A binder for this cupin type-2 domain-containing protein from Paenibacillaceae has to solve a mixed chemical problem. The site offers a strand whose backbone needs hydrogen-bond partners, hydrophobic side chains to cover, and both acidic and basic residues nearby. Every structure and binding effect described here comes from computation, and none is measured.

Target sequence: MSGISAGTPFSLKNMIDIKPHRIASRPLSFEGLPGRDSAAPEWVLYAMAQDETISSETSPFAKLIHVLEGELHMLVDGSLSCLTEGTSLWVQADTWHEFAAPAGAKFLQIRL

Starting minibinder, 64 residues: MIERELVFPIGPHYSVVVLEIDGKNEYYLVDRDTGEVYKLPPNADVDFEDDVLYYDFKYLRERR

Modelled complex:
Amino acid sequence: MSGISAGTPFSLKNMIDIKPHRIASRPLSFEGLPGRDSAAPEWVLYAMAQDETISSETSPFAKLIHVLEGELHMLVDGSLSCLTEGTSLWVQADTWHEFAAPAGAKFLQIRL
Amino acid sequence: MIERELVFPIGPHYSVVVLEIDGKNEYYLVDRDTGEVYKLPPNADVDFEDDVLYYDFKYLRERR
């Protein structure tokens, strides 16, 4: 069973590593939760190496971004925010946004 | 025959699909909105390790 165990504490940031010159992603699955369908939220861990960027995009779904480690800079509809460990940002559906990690970052993205 | 299929969302509009066929991994870039599929070459800058996909986002964007 490859899903996250129910009732056992775990560390999200230890489930993914930063590698130089890379972006990493890890979709999350949970013990006892049926397989995802198109209506279910997606939980994805990301790790961005220093100076990596994800260029501007929109989504028909809203997102919650939560920073686990390092520093994530987000440009959302023209407004720049610097998110540090423990900081979150809500991105509404159909809103232009992009990510940058000048010093590297790990974050959780939940697509609603 | 396909032995495993793993899907890695890459932003809201794309996924990388990893297929294990006869012990080898093949990688595909999928446009989630249109269903278009682009097979990534064997030397693509994409690695799968310990349930984590490592990639160069600019490379994947340009390959489409």
């Amino acid at each position: 069973m490859s899903g996250i165990s129910a009732g056992t504490p775990f560390s999200l940031k230890n489930m993914i590593d930063i590698k130089p010159h890379r972006i990493a992603s890890r979709p999350l699955s949970f013990e006892g939760l049926p397989g995802r369908d198109s209506a279910a939220p997606e939980w994805v861990l990301y790790a961005m190496a220093q100076d990596e960027t994800i260029s501007s995009e929109t989504s028909p779904f809203a997102k919650l971004i939560h920073v686990l480690e390092g520093e994530l800079h987000m440009l959302v509809d023209g407004s720049l925010s610097c998110l540090t460990e423990g900081t979150s940002l809500w991105v509404q559906a159909d809103t232009w946004h992009e990510f940058a990690a000048p010093a590297g970052a790990k974050f959780l993205q939940i697509r609603l | 025959m396909i032995e495993r299929e793993l899907v890695f969302p890459i932003g809201p509009h794309y996924s990388v699909v990893v297929l294990e066929i006869d012990g080898k991994n093949e990688y595909y870039l999928v446009d989630r909105d249109t269903g278009e599929v682009y097979k990534l070459p064997p030397n693509a800058d994409v690695d799968f390790e310990d349930d984590v996909l490592y990639y160069d986002f600019k490379y994947l964007r340009e390959r489409r």

In the starting design, which is the first lead, binder L53 and Y55 pair their backbones with target S25 and I23. Binder V52, Y54 and F57 add side-chain contacts around this pairing, while F8 and P9 in the binder's first strand cover target P27.

The first variant is I10L/Y54E. Binder I10 has no steady target contact, and Y54, in the pairing strand, lies against target K19 and A24. With I10L/Y54E, the binder is expected to bind less tightly. No reliable bound arrangement emerges. Glutamate could attract the target lysine, but probably cannot replace a ring's broad contact surface.

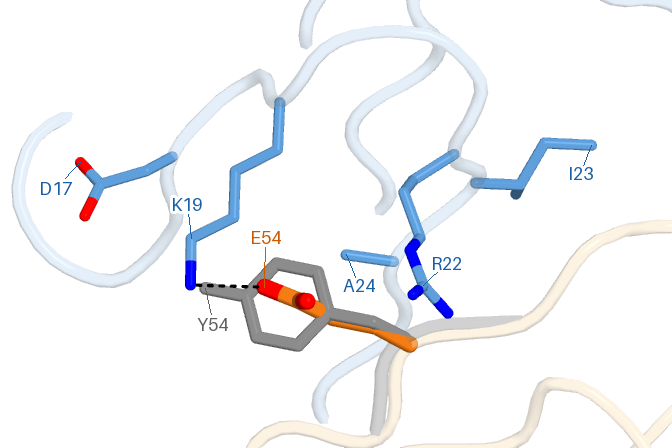
Binder Y54E beside target K19 and A24, with the old side chain gray, the new one orange and target residues blue. Throughout, dashed lines are the polar contacts of just the one model drawn; the description keeps to bonds found in a majority of the models.

L53A/D56A shortens the leucine paired with target S25 and removes a loop charge close to the like-charged target E52. With these mutations, affinity for the target will probably decrease. The binder's placement becomes uncertain. Alanine can make the same backbone bond, so the leucine side chain may matter, or the aspartate may help shape the binder's loop.

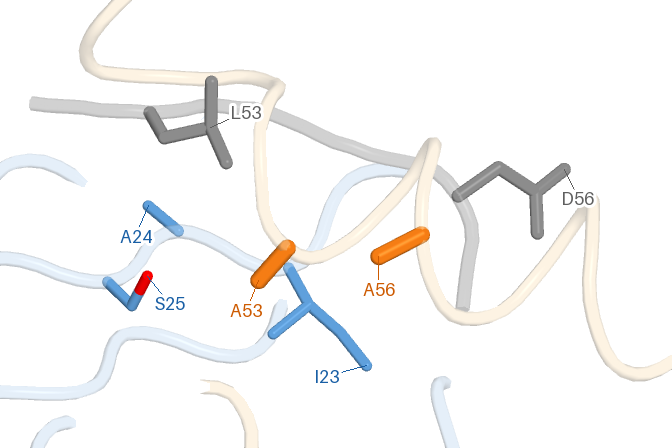
Binder L53A/D56A laid onto the earlier pose, with target I23, A24 and S25.

In P9K/D45E, the proline being replaced rests on target P27 and V44, and the loop aspartate forms a salt bridge with target R22. As modeled, the pair appears to impair binding. The complex is poorly defined. Since D45E keeps its charge, a lysine on a nonpolar patch is the likelier difficulty, though neither mutation is tested alone.

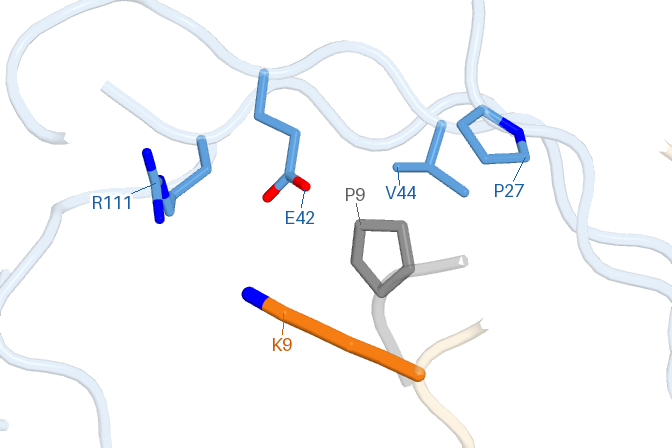
Binder P9K with target P27, E42, V44 and R111.

V52L/L53E alters the pairing strand, where V52 touches target I16 and R26 and L53 bonds to target S25. It leaves the design a weaker predicted binder than the current lead, with no dependable docking. Both replacements favor strands less than the originals do, which could loosen the pairing.

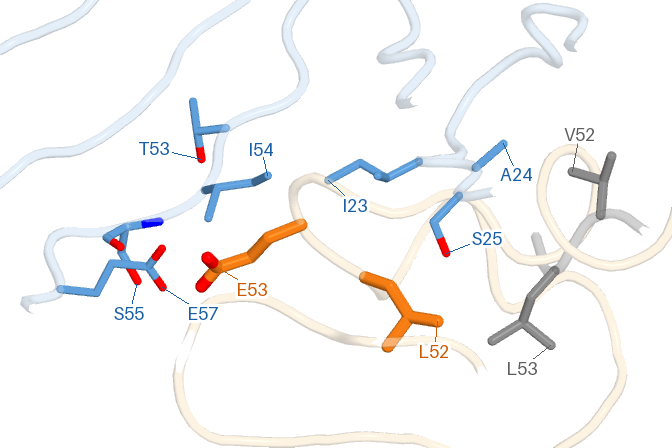
Binder V52L/L53E laid onto the earlier pose, with target residues including I23, A24 and S25.

L53D/F57L changes the same leucine and the helix phenylalanine that covers target I23 and I54. According to the structural model, it decreases binding. No new contacts can be assigned. Aspartate is a poor strand former and leucine offers less surface than phenylalanine, so either could contribute.

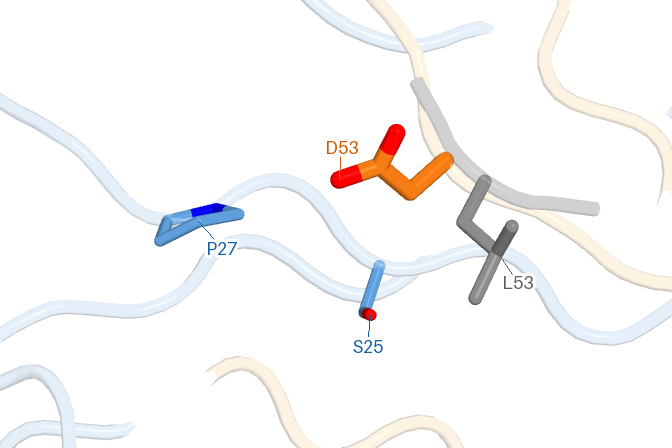
Binder L53D with target S25 and P27.

P12D/D51E changes two binder loops: P12 leans on target E57, and D51 grazes target S25 and R26. After P12D/D51E, the binder is predicted to hold the target far more tightly than the current lead does, and the variant takes over as lead. Binder D12 contacts target S59 and forms salt bridges with target K63 and R111, while binder E51 only brushes target S25, R26 and P27. An acid meeting this basic pair is the most plausible source of the gain, although the mutations are not separated.

The surrounding interface also shifts. Binder G11 gains a backbone hydrogen bond to target Y46, binder D50 meets target R26, and binder Y54 bonds to the backbone of target D17. Binder E49 loses its bridge to target K19, and binder V52 and Y55 no longer press against target I16 and I23.

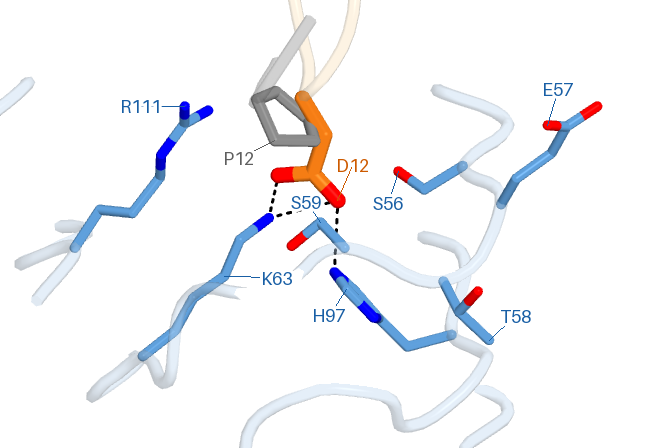
Binder P12D with target E57, S59, K63, H97 and R111.

P41D/D56S is built on this new lead. Loop residue P41 has no lasting target contact, whereas D56 now lies against target R22 in a salt bridge. With P41D/D56S, the binder is expected to bind far less tightly. The model finds no trustworthy placement. Serine cannot keep the bridge, and losing the proline may also make the binder floppier.

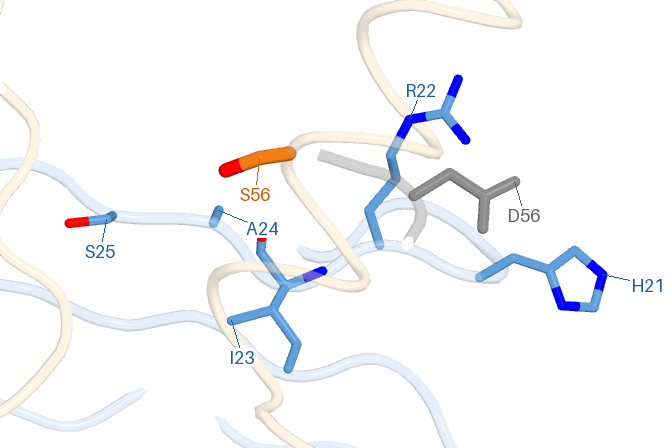
Binder D56S laid onto the earlier pose, near target H21, R22 and I23.

I10R/R61K replaces an isoleucine that skims target I23, S25 and Y46, and a helix arginine bridged to target E52. In this event, affinity will probably fall sharply. The bound geometry is unresolved. Arginine may be too long and polar for binder position 10, and lysine may not reproduce the reach of R61.

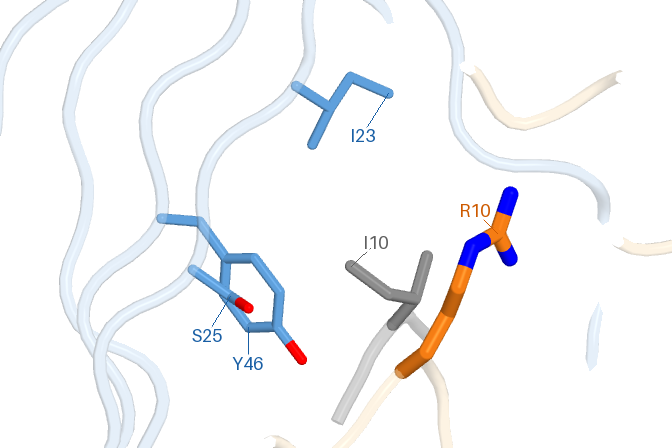
Binder I10R with target I23, S25 and Y46.

D45S/L53F affects the aspartate bridged to target R22 and the leucine paired with target S25. In the model, it appears to impair binding severely, and no clear complex forms. Serine lacks the charge for the bridge, and a bulky ring may fit poorly in the leucine's place.

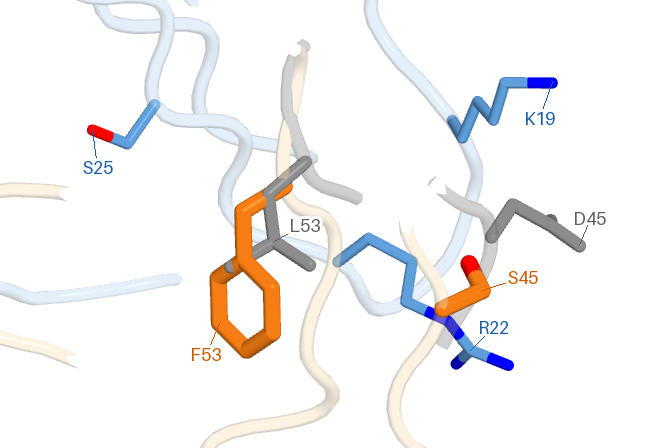
Binder L53F and D45S with target K19, R22 and S25.

Y55E/F57M removes two aromatic residues that meet target I23, Y55 through its backbone and F57 through its ring. It leaves the design a much weaker binder by prediction, with its position on the target unsettled. An acid and a flexible methionine probably shield this hydrophobic spot less well than rings do.

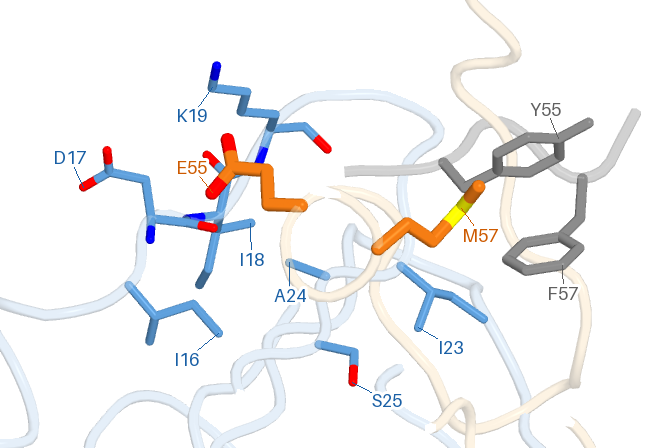
Binder Y55E/F57M laid onto the earlier pose, with target K19, I23, A24 and S25.

I10V/V52E trims the isoleucine lightly touching target I23, S25 and Y46, and puts an acid in place of the valine against target R26. According to the structural model, it greatly decreases binding. No credible interface remains to inspect. Glutamate might seem to suit an arginine neighbor, but valine's compact, strand-favoring shape may count for more.

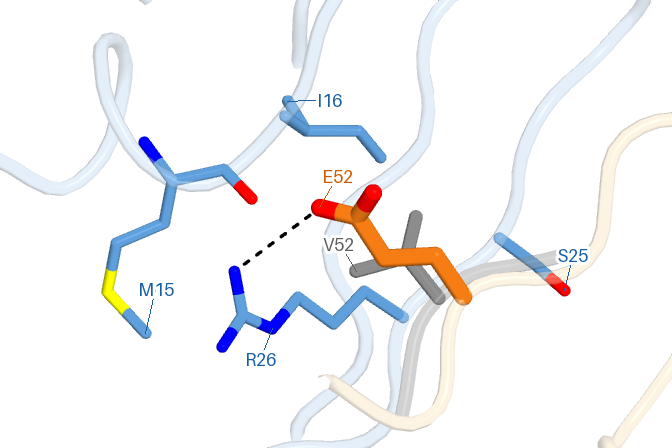
Binder V52E with target M15, I16, S25 and R26.

L53A/R61Y exchanges the leucine paired with target S25 and the arginine bridged to target E52. After these mutations, the binder is computed to hold on far more loosely than the current lead does. Its orientation is uncertain. Tyrosine cannot form the salt bridge, and alanine may support the strand less well.

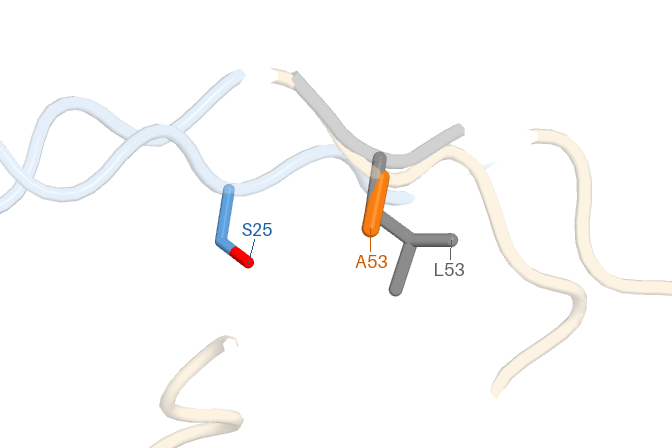
Binder L53A with target S25.

P9F/E51D replaces the proline that sits on target P27 and V44 and bonds through its backbone to target S25 and Y46. It also returns E51, in glancing contact with target S25 to P27, to aspartate. With P9F/E51D, the binder is expected to bind less tightly. Binder F9 keeps the backbone bonds but lies against target E42, and binder D51 just reaches target R26.

Binder E49, V52 and Y55 regain their contacts with target K19, I16 and I23. However, binder F8 leaves target S25, and binder G11 and D50 lose their backbone bonds to target Y46 and R26. The ring may be too large for the proline's seat, though E51D could share the blame.

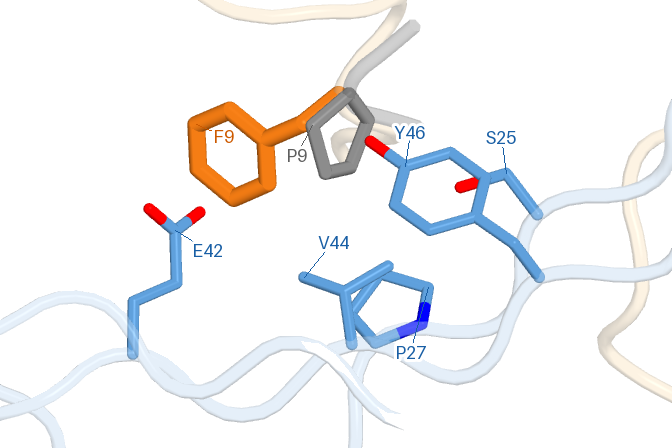
Binder P9F with target S25, P27, E42, V44 and Y46.

D50E/L53Y enlarges the leucine paired with target S25 and a loop aspartate that touches target R26 and bonds to it through the backbone. Given these mutations, affinity will probably drop steeply. The prediction settles on no binding mode. Charge is preserved, so added bulk at either position is a reasonable suspect.

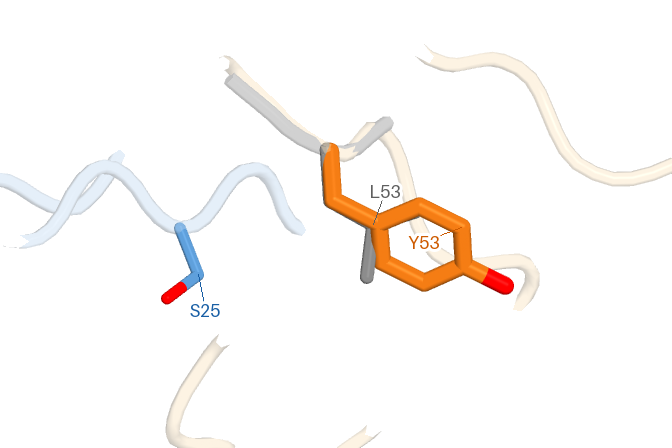
Binder L53Y with target S25.

G11S/F57Y adds a side chain to the first-strand glycine whose backbone bonds to target Y46, and a hydroxyl to the ring on target I23. As modeled, it appears to enhance binding greatly, and both mutations join the current lead. Binder Y57 spans target I23 and I54, while binder S11 only grazes target Y46.

Binder E49 recovers its bridge to target K19, and binder V52 and Y55 again rest on target I16 and I23. Binder F8 parts from target S25, and binder D50 from target R26. Fuller coverage of the target isoleucines may help, but similar shifts elsewhere accompany P9F/E51D, so the contacts do not fully explain the gain or assign it to either mutation.

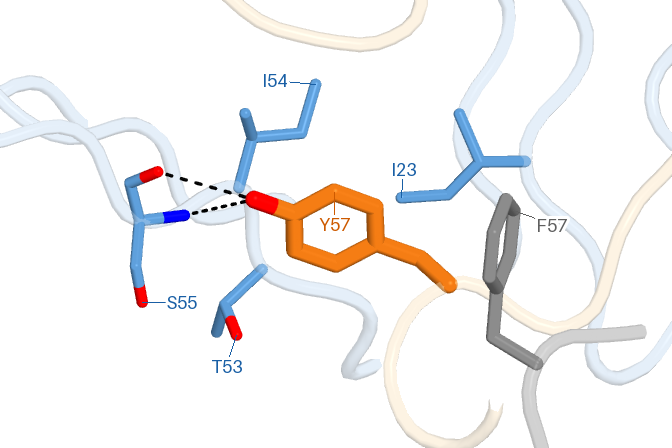
Binder F57Y with target I23, T53, I54 and S55.

P9N/E49W starts from this lead, where P9 nestles against target P27, E42 and V44 and strand residue E49 bridges to target K19. It leaves the design a far weaker predicted binder, without a well-defined complex. Asparagine lacks proline's rigid nonpolar ring and tryptophan cannot keep the salt bridge, so both may be costly.

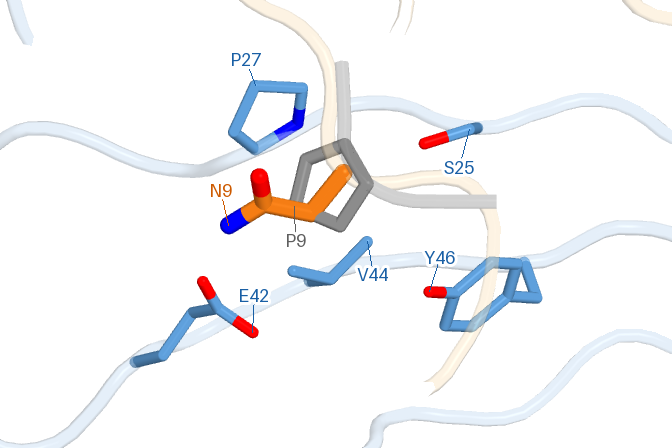
Binder P9N laid onto the earlier pose, with target P27, E42, V44 and Y46.

L6V/P9S changes a first-strand leucine with no persistent target contact, along with the same proline on target P27, E42 and V44. According to the structural model, it decreases binding sharply. The binder cannot be placed reliably. Serine probably leaves the nonpolar patch uncovered, although L6V could also disturb the binder's own fold.

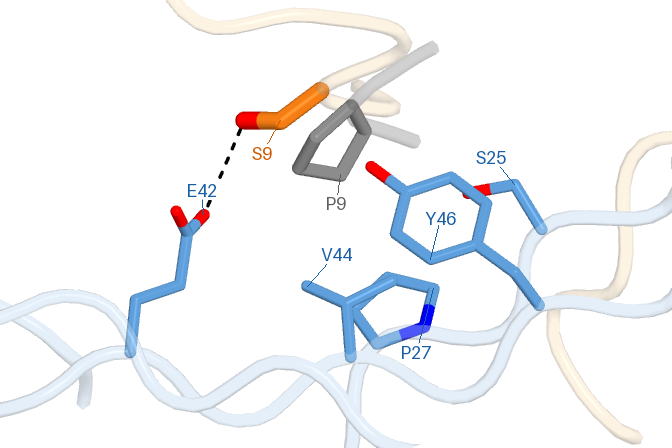
Binder P9S with target S25, P27, E42, V44 and Y46.

The best design overall is G11S/P12D/D51E/F57Y, which is predicted to bind far better than the start.

Final sequence: MIERELVFPISDHYSVVVLEIDGKNEYYLVDRDTGEVYKLPPNADVDFEDEVLYYDYKYLRERR

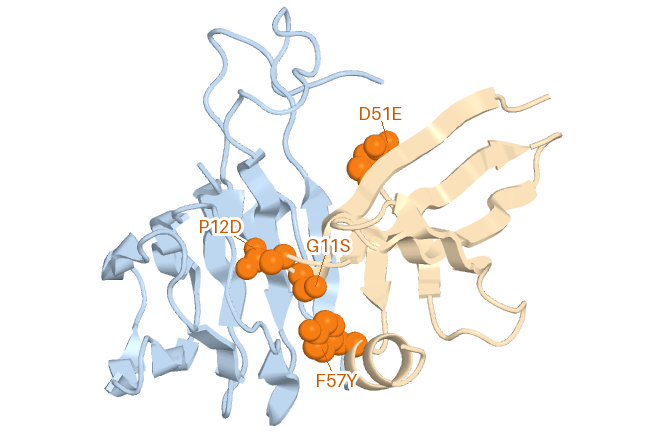
The whole final complex, with the target pale blue, the binder pale orange and side chains that differ from the start as orange spheres.

The predictions favor a binder that pairs a strand with target I23 and S25 and surrounds those backbone bonds with nonpolar surface. On the binder, this means a compact valine at 52, leucine at 53, and tyrosines at 54, 55 and 57, the last covering target I23 and I54. They also favor proline at binder position 9 against target P27 and V44, and aspartate at binder position 12, which in the final design bridges to target K63 and R111 and hydrogen-bonds to target H97. Binder D45 and E49 supply acids for target R22 and K19.

Because all mutations come in pairs, each single-position preference is an inference, and the value of binder S11 and E51 remains unclear. With that caveat, the predictions argue against putting acids at binder positions 52 to 55, replacing binder P9 or L53, giving up the ring at binder position 57, or removing the acids that face the target's basic residues.